The target is the RQC P-site tRNA stabilizing factor from the Terrabacteria group, or possibly one domain of it. Its binding site combines a helix, neighbouring strands and loops, with hydrophobic side chains lying among positively charged ones.

Here is the target sequence: MRLDKFLKVSRIIKRRTIANQACDQGRVKINGRVAKAAAEVKAGDVLEIQFGDRVMRYQILQVVESPSKEQVSELYKVI

And here is the starting binder, a nanobody of 120 residues: ELQLVESGGGLVQAGGSLTVSCAASGDINGFFSMGWSRQAPGKERELVAEIFFVGALEYADTVKGRFTISRDNAKNTLYLQMNSLKPEDTAMYYCAASDHIRPFSDADHWGQGTQVTVSG

Computed backbone of the complex, before any changes:
């Protein structure tokens, strides 16, 4: 799944255009490397997102194409 | 813990201008978005303006071209500049901050509100 789509469906960044801008600004890393919006993600990947001065870390638990609202909390964990 | 305190509300004539401010007790850059909602008597609370951590801005159609959201990181303050005010802009204006998990309507942090009343 594309990184920007995963961020949207997981509701970490609910708008793909905002996710794309975050990637273009170098704010998003996959496994420690700055990632493009089109980068592929998989279960076990670690995402880092810089929200201003704060960095949030997420471990991808599963990749689901069209998750239900109840499934969203199961897609990743904050580490 | 983040606290949000609005100020700058008051009575203003139609066609006038007013700036409302939201002072934050913590770093305002750590949120997915911050913004302003308003609630007029007998109405549902509605989004007015939102600023995202990447710098993107969103406005309700009813305020586009008249209102400007901005932030001053050095002062930890969010602003809403309101121009060409109309009686229908009369409402309690709330500052809010949303984390990366919730929609802005369910923001984690809300201020107590500041009243804006537009007469005429």
């Amino acid at each position: 799944m594309r990184l920007d789509k995963f961020l949207k469906v997981s509701r970490i960044i609910k708008r793909r255009t905002i996710a794309n801008q975050a990637c273009d600004q170098g704010r998003v890393k996959i496994n420690g490397r700055v990632a493009k919006a089109a980068a592929e993600v998989k279960a076990g990947d670690v995402l880092e997102i810089q929200f201003g001065d704060r960095v949030m870390r997420y471990q991808i638990l599963q990749v689901v194409e069209s998750p239900s609202k109840e499934q969203v909390s199961e897609l990743y964990k904050v580490i | 813990e983040l606290q949000l305190v609005e100020s700058g509300g008051g009575l203003v004539q139609a066609g006038g201008s007013l700036t409302v401010s939201c002072a934050a007790s913590g770093d305002i850059n750590g949120f997915f978005s911050m913004g302003w909602s308003r609630q007029a008597p007998g109405k549902e609370r509605e989004l007015v303006a939102e600023i995202f951590f990447v710098g993107a801005l969103e406005y309700a159609d009813t305020v586009k071209g008249r209102f400007t959201i901005s932030r001053d990181n050095a002062k930890n303050t969010l602003y809403l500049q309101m121009n060409s005010l109309k009686p229908e802009d009369t409402a309690m204006y709330y500052c809010a901050a949303s984390d990366h998990i919730r929609p802005f309507s369910d923001a984690d942090h809300w201020g107590q509100g500041t009243q804006v009343t537009v007469s005429g």

Numbering runs sequentially along each chain, without an antibody scheme. All the structures and effects on binding were computed, and none was measured in a laboratory.

At the start, the binder's CDR1 lay against target I13 and the stretch from G52 to R54. CDR2 covered the helix from I18 to Q25, and its E58 formed a salt bridge with target R15. CDR3 reached target I12 and F51. Each design was made from the best so far, which we will call the reference, and compared with it.

## Design 1: I101->D

In CDR3, I101 only grazed target R11 and Y76. The I101->D variant looked like a better binder in the prediction, and it became the reference.

The aspartate settled against target I13 and K14, hydrogen-bonded to the K14 backbone and formed a salt bridge with R15. Binder F53 and H100 gave up some contacts, but a carboxylate suited to this basic loop probably outweighed that loss.

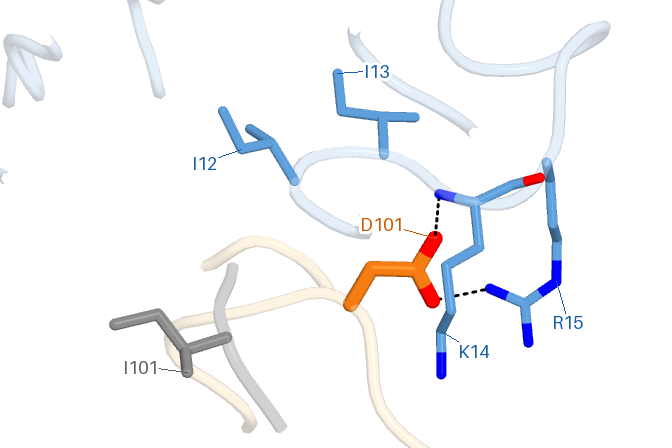
I101->D beside target I13, K14 and R15, with the old side chain gray, the new one orange and target residues blue. Throughout, dashed lines are the polar contacts of just the one model drawn; only those that persist from model to model count as bonds in the text.

## Design 2: F53->M and R102->D

Binder F53 rested against target A22, R27 and F51, while R102 just brushed K14. The predicted effect on affinity was severely detrimental.

The model could not place this binder reliably. Losing the aromatic ring may have been the trouble, although the charge reversal could also have contributed.

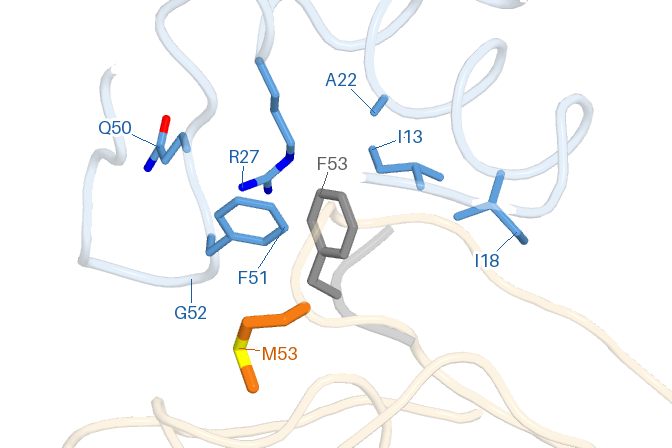
F53->M among target A22, R27 and F51.

## Design 3: V54->N

In CDR2, V54 sat against target I18, Q21, A22 and Q25, with its backbone hydrogen-bonded to Q25. Per the model, V54->N probably impaired recognition of the target, and badly.

No dependable complex emerged. Valine branches right beside the backbone and asparagine does not, so perhaps the helix needed that compact shape.

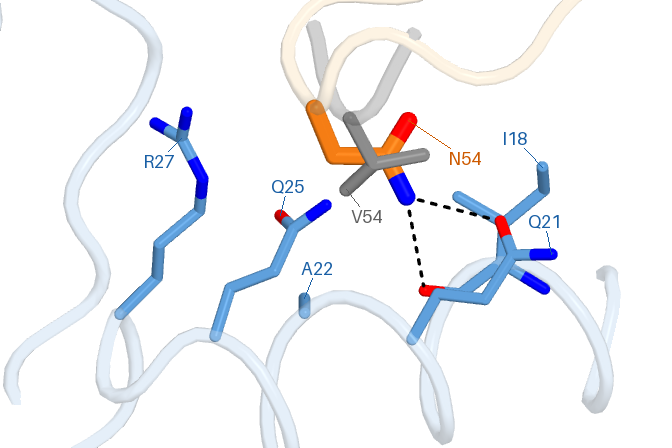
V54->N beside target I18, Q21, A22 and Q25.

## Design 4: R102->Y

Binder R102 had only a glancing contact with target K14. Under R102->Y, predicted binding was essentially unaffected, and the reference stayed.

The tyrosine skimmed target K14 and R15, and binder D101 gained a backbone hydrogen bond to K14. Position 102 seemed too peripheral for this exchange to matter.

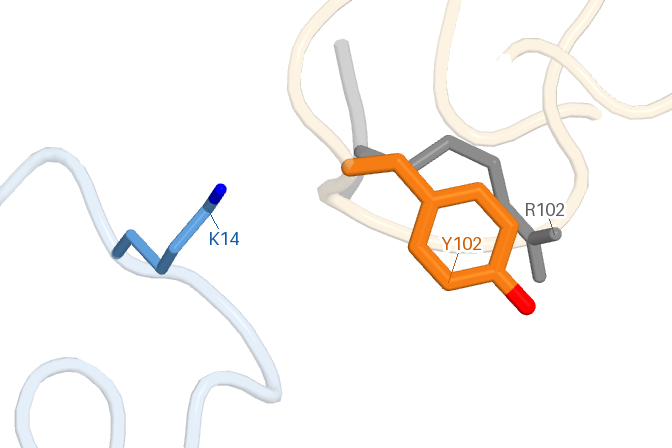
R102->Y next to target K14.

## Design 5: G30->W and D99->L

Binder G30 and D99 each hydrogen-bonded to target R54 through the backbone. Relative to the reference, modelled binding improved greatly, and both mutations were carried forward.

Both backbone bonds survived. The tryptophan also leaned on target R54 and hydrogen-bonded to D53, while binder F53 reached target I49. Giving position 30 a side chain plausibly helped, as might removing a charge at 99, but we cannot divide the credit.

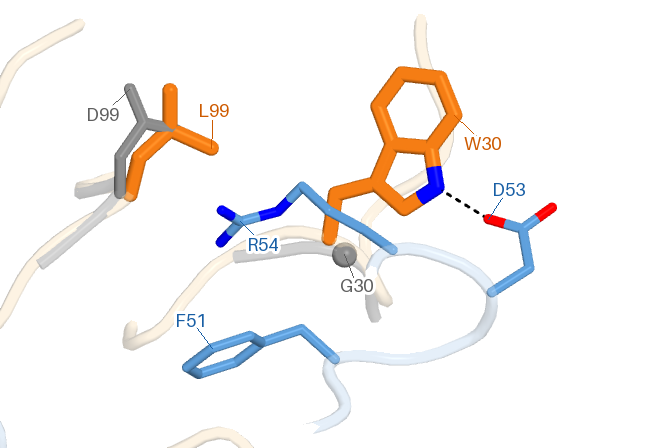
G30->W and D99->L with target F51, D53 and R54.

## Design 6: F31->L and V54->Y

Binder F31 scarcely met target F51, whereas V54 fitted against Q21, A22 and Q25. In the prediction, this variant looked like a far worse binder than the reference.

Its placement was uncertain. Tyrosine may have been too bulky beside the helix, though a cost from F31->L could not be excluded.

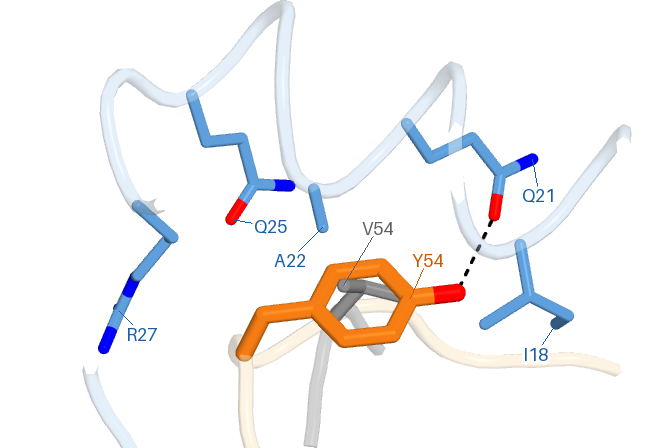
V54->Y beside target Q21, A22 and Q25.

## Design 7: D101->Y

Binder D101 lay against target K14 and hydrogen-bonded to its backbone. The expected effect of D101->Y on affinity was strongly detrimental.

Tyrosine kept the contact but lost the hydrogen bond. Elsewhere, binder W30 lost its bond to target D53, and F53 its contact with target I49. Simply touching the basic loop was apparently not enough.

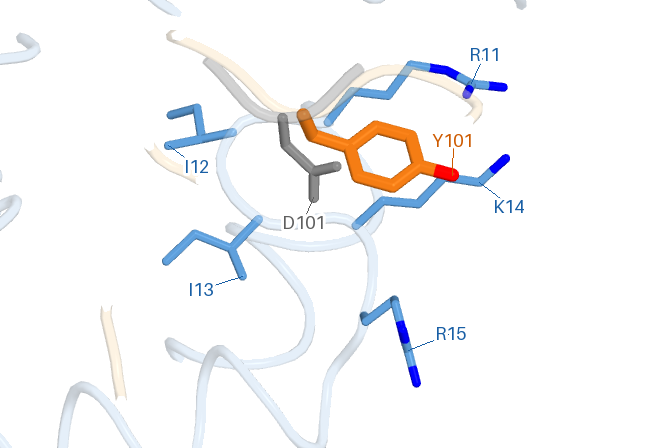
D101->Y with target residues R11 to R15.

## Design 8: D101->P and P103->V

Binder D101 held the backbone of target K14, a residue that P103 only brushed. Per the model, this pair probably impaired recognition severely.

The new proline merely grazed target R11 and I12, and the valine stayed marginal. A new salt bridge from binder E50 to target R15 did not compensate. Proline cannot supply the aspartate's hydrogen bond, which is a likely cause, though neither mutation was isolated.

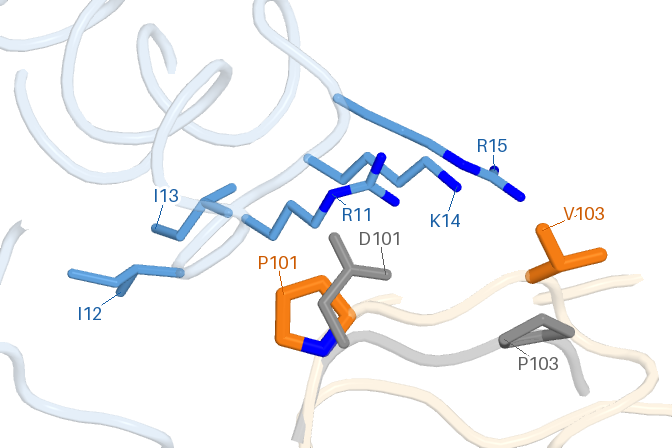
D101->P and P103->V along target R11 to R15.

## Design 9: E50->R and D101->I

Binder E50 lightly touched target R15, and D101 had its bond to the K14 backbone. Under these mutations, computed binding was much worse.

There was no trustworthy arrangement to inspect. The pair removed two negative charges and added a positive one near a basic loop, so repulsion and the missing carboxylate at 101 could both have mattered.

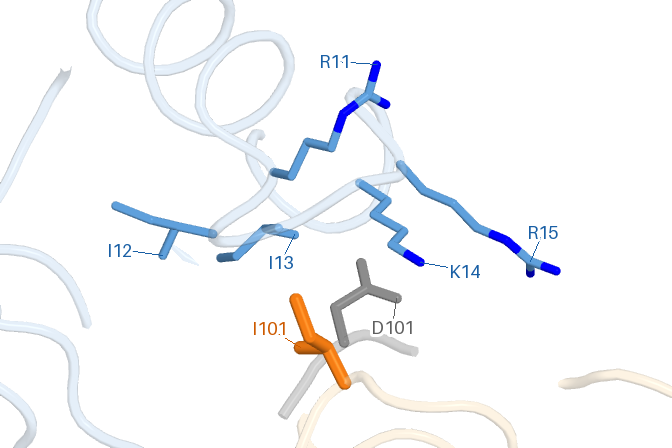
D101->I near target I13, K14 and R15.

## Design 10: F32->Y and D101->P

In CDR1, F32 nestled against target I13 and F51, while D101 in CDR3 engaged target K14. Relative to the reference, predicted binding deteriorated sharply.

Tyrosine retained target F51 but lost I13, and proline made only faint contacts along the loop. Binder F53 also lost its backbone bond to target R27. Both designs with proline at 101 had fared poorly, so the tyrosine's share was unclear.

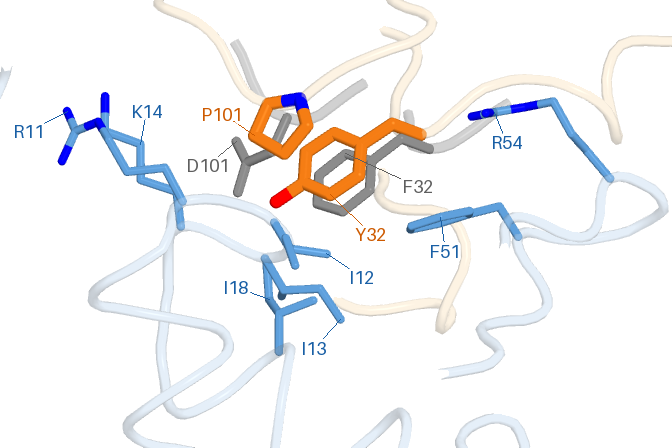
F32->Y and D101->P with target I13, K14 and F51.

## Design 11: R102->Y

With W30 and L99 now in the binder, R102 still only skimmed target K14. The R102->Y variant looked like neither a better nor a worse binder in the model, and it was not kept.

Tyrosine touched K14 just as lightly, again suggesting a position at the rim of the interface.

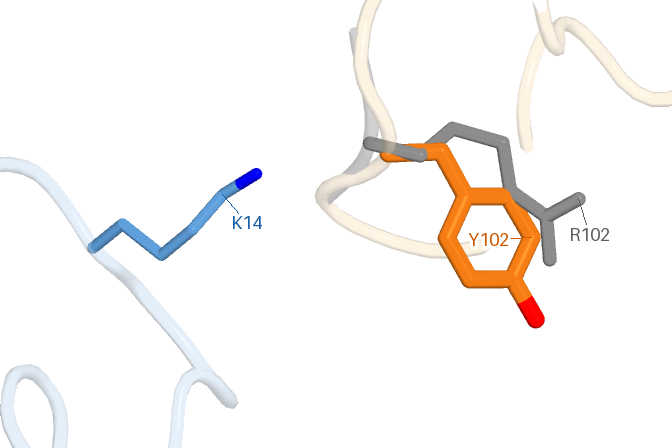
R102->Y alongside target K14.

## Design 12: N29->S and A56->S

Binder N29 made faint contact with target F51 and G52, as did A56 with target Q21. The computed effect on affinity was heavily detrimental.

S29 remained marginal, while S56 hydrogen-bonded to target Q21, and binder F32 and D101 gained contacts. However, the bonds from binder W30 to target D53 and from F53 to target R27 disappeared. This mixed picture does not readily explain so large a drop.

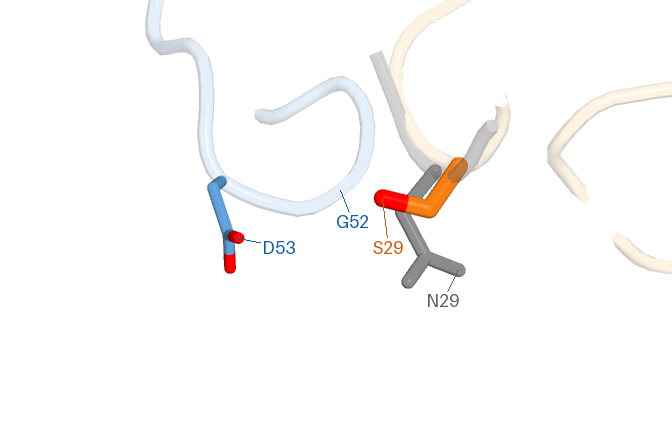
N29->S beside target G52 and D53.

## Design 13: F32->K

Binder F32 covered target I13 and F51. Per the model, F32->K probably did great harm to recognition.

The binder found no convincing position. Presumably a flexible, charged lysine was a poor substitute for a ring against those hydrophobic side chains.

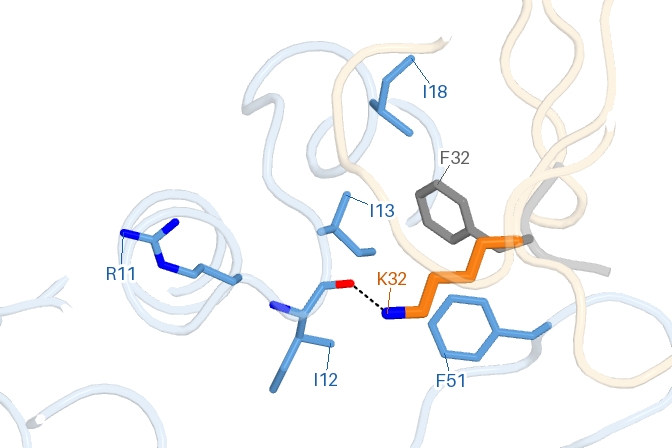
F32->K among target I13, I18 and F51.

## Design 14: W30->V and V54->T

Binder W30 engaged target D53 and R54, and V54 lay against Q21, A22 and Q25. Under these mutations, predicted binding was better, and this design became the reference.

V30 rested against target D53 and R54, keeping its backbone bond to R54. Nearby, binder N29 gained hydrogen bonds to D53. T54 kept the backbone bond to target Q25 and added a hydrogen bond to Q21. Threonine offers valine's branched shape with a hydroxyl, and the smaller residue at 30 may have let CDR1 settle closer. Either or both could have helped.

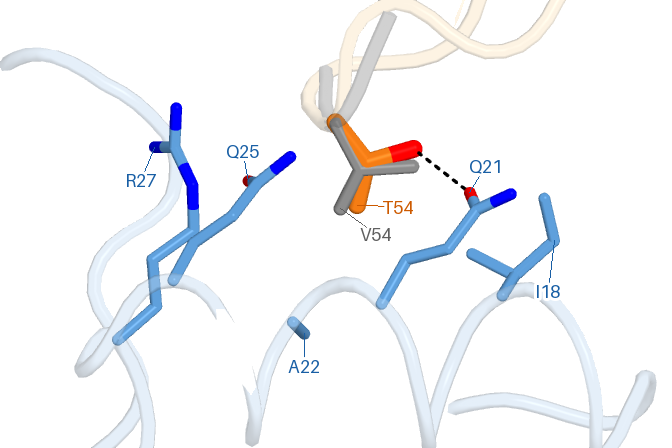
V54->T with target Q21, A22 and Q25.

## Design 15: N29->R and F31->D

Binder N29 now lay against target G52 and D53, hydrogen-bonding to the latter, while F31 hardly reached R54. Relative to the reference, modelled binding deteriorated greatly.

The binder shifted. R29 found no stable partner, and V30 lost its backbone bond to target R54. D31 bonded to the backbone of target D53 but brought like charges together. That repulsion and the disrupted CDR1 bonds were both plausible costs.

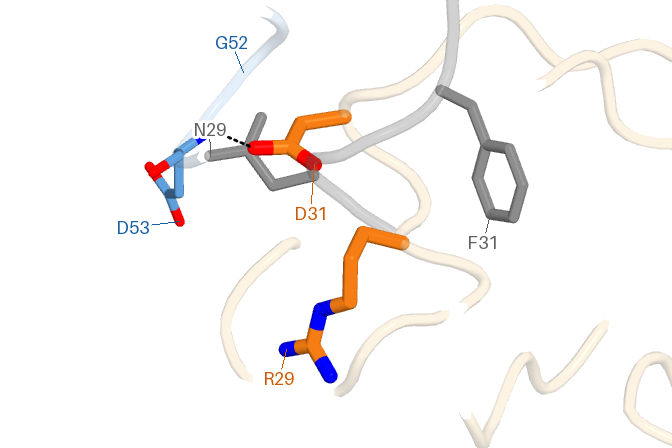
N29->R and F31->D near target G52 and D53, with the old binder overlaid on the new pose.

## Design 16: F53->R and D101->K

Binder F53 contacted target I13, A22, R27 and F51, and D101 hydrogen-bonded with K14. This variant looked like a far worse binder than the reference in the prediction.

No reliable complex was obtained. Positive charges probably suited neither the hydrophobic patch nor the basic loop, although their effects could not be separated.

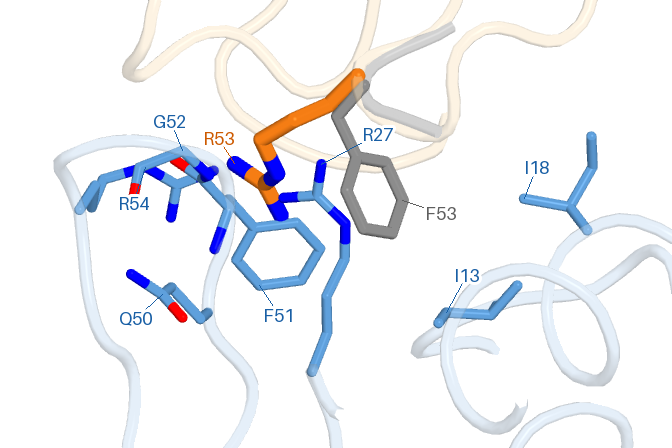
F53->R, overlaid on the earlier pose, among target I13, R27 and F51.

## What the predictions favored

The best design overall was design 14, predicted to bind far better than the start. It carried G30->V, V54->T, D99->L and I101->D.

Here is its sequence: ELQLVESGGGLVQAGGSLTVSCAASGDINVFFSMGWSRQAPGKERELVAEIFFTGALEYADTVKGRFTISRDNAKNTLYLQMNSLKPEDTAMYYCAASLHDRPFSDADHWGQGTQVTVSG

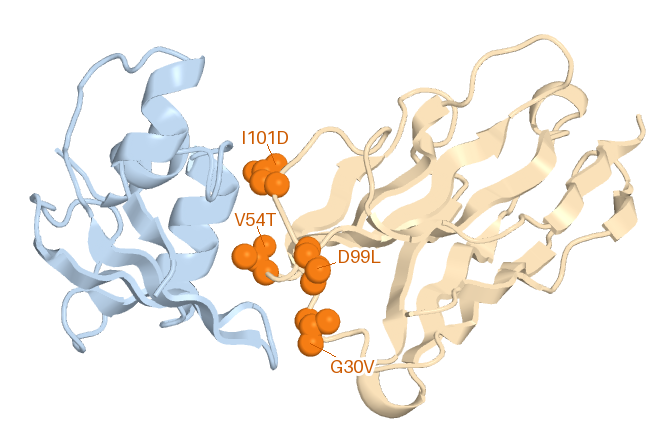
The final complex, with the target pale blue, the binder pale orange and side chains that differ from the start as orange spheres.

So what does this target want? The predictions favored a hydrophobic centre, with binder F32 and F53 against target I13 and F51. Beside it they favored aspartate at 101, bonded to the backbone of target K14, and a small, branched valine or threonine at 54 against the helix. Binder F52 and E58 also met target R15, but were never varied.

Along target G52 to R54, the preferred arrangement used binder N29, V30 and L99, combining backbone hydrogen bonds with close side-chain contact, though that evidence came from paired mutations. Position 102 accepted arginine or tyrosine.

The predictions argued against designs that put positive charge at 32, 53 or 101, placed asparagine or tyrosine at 54, or gave up the aspartate at 101.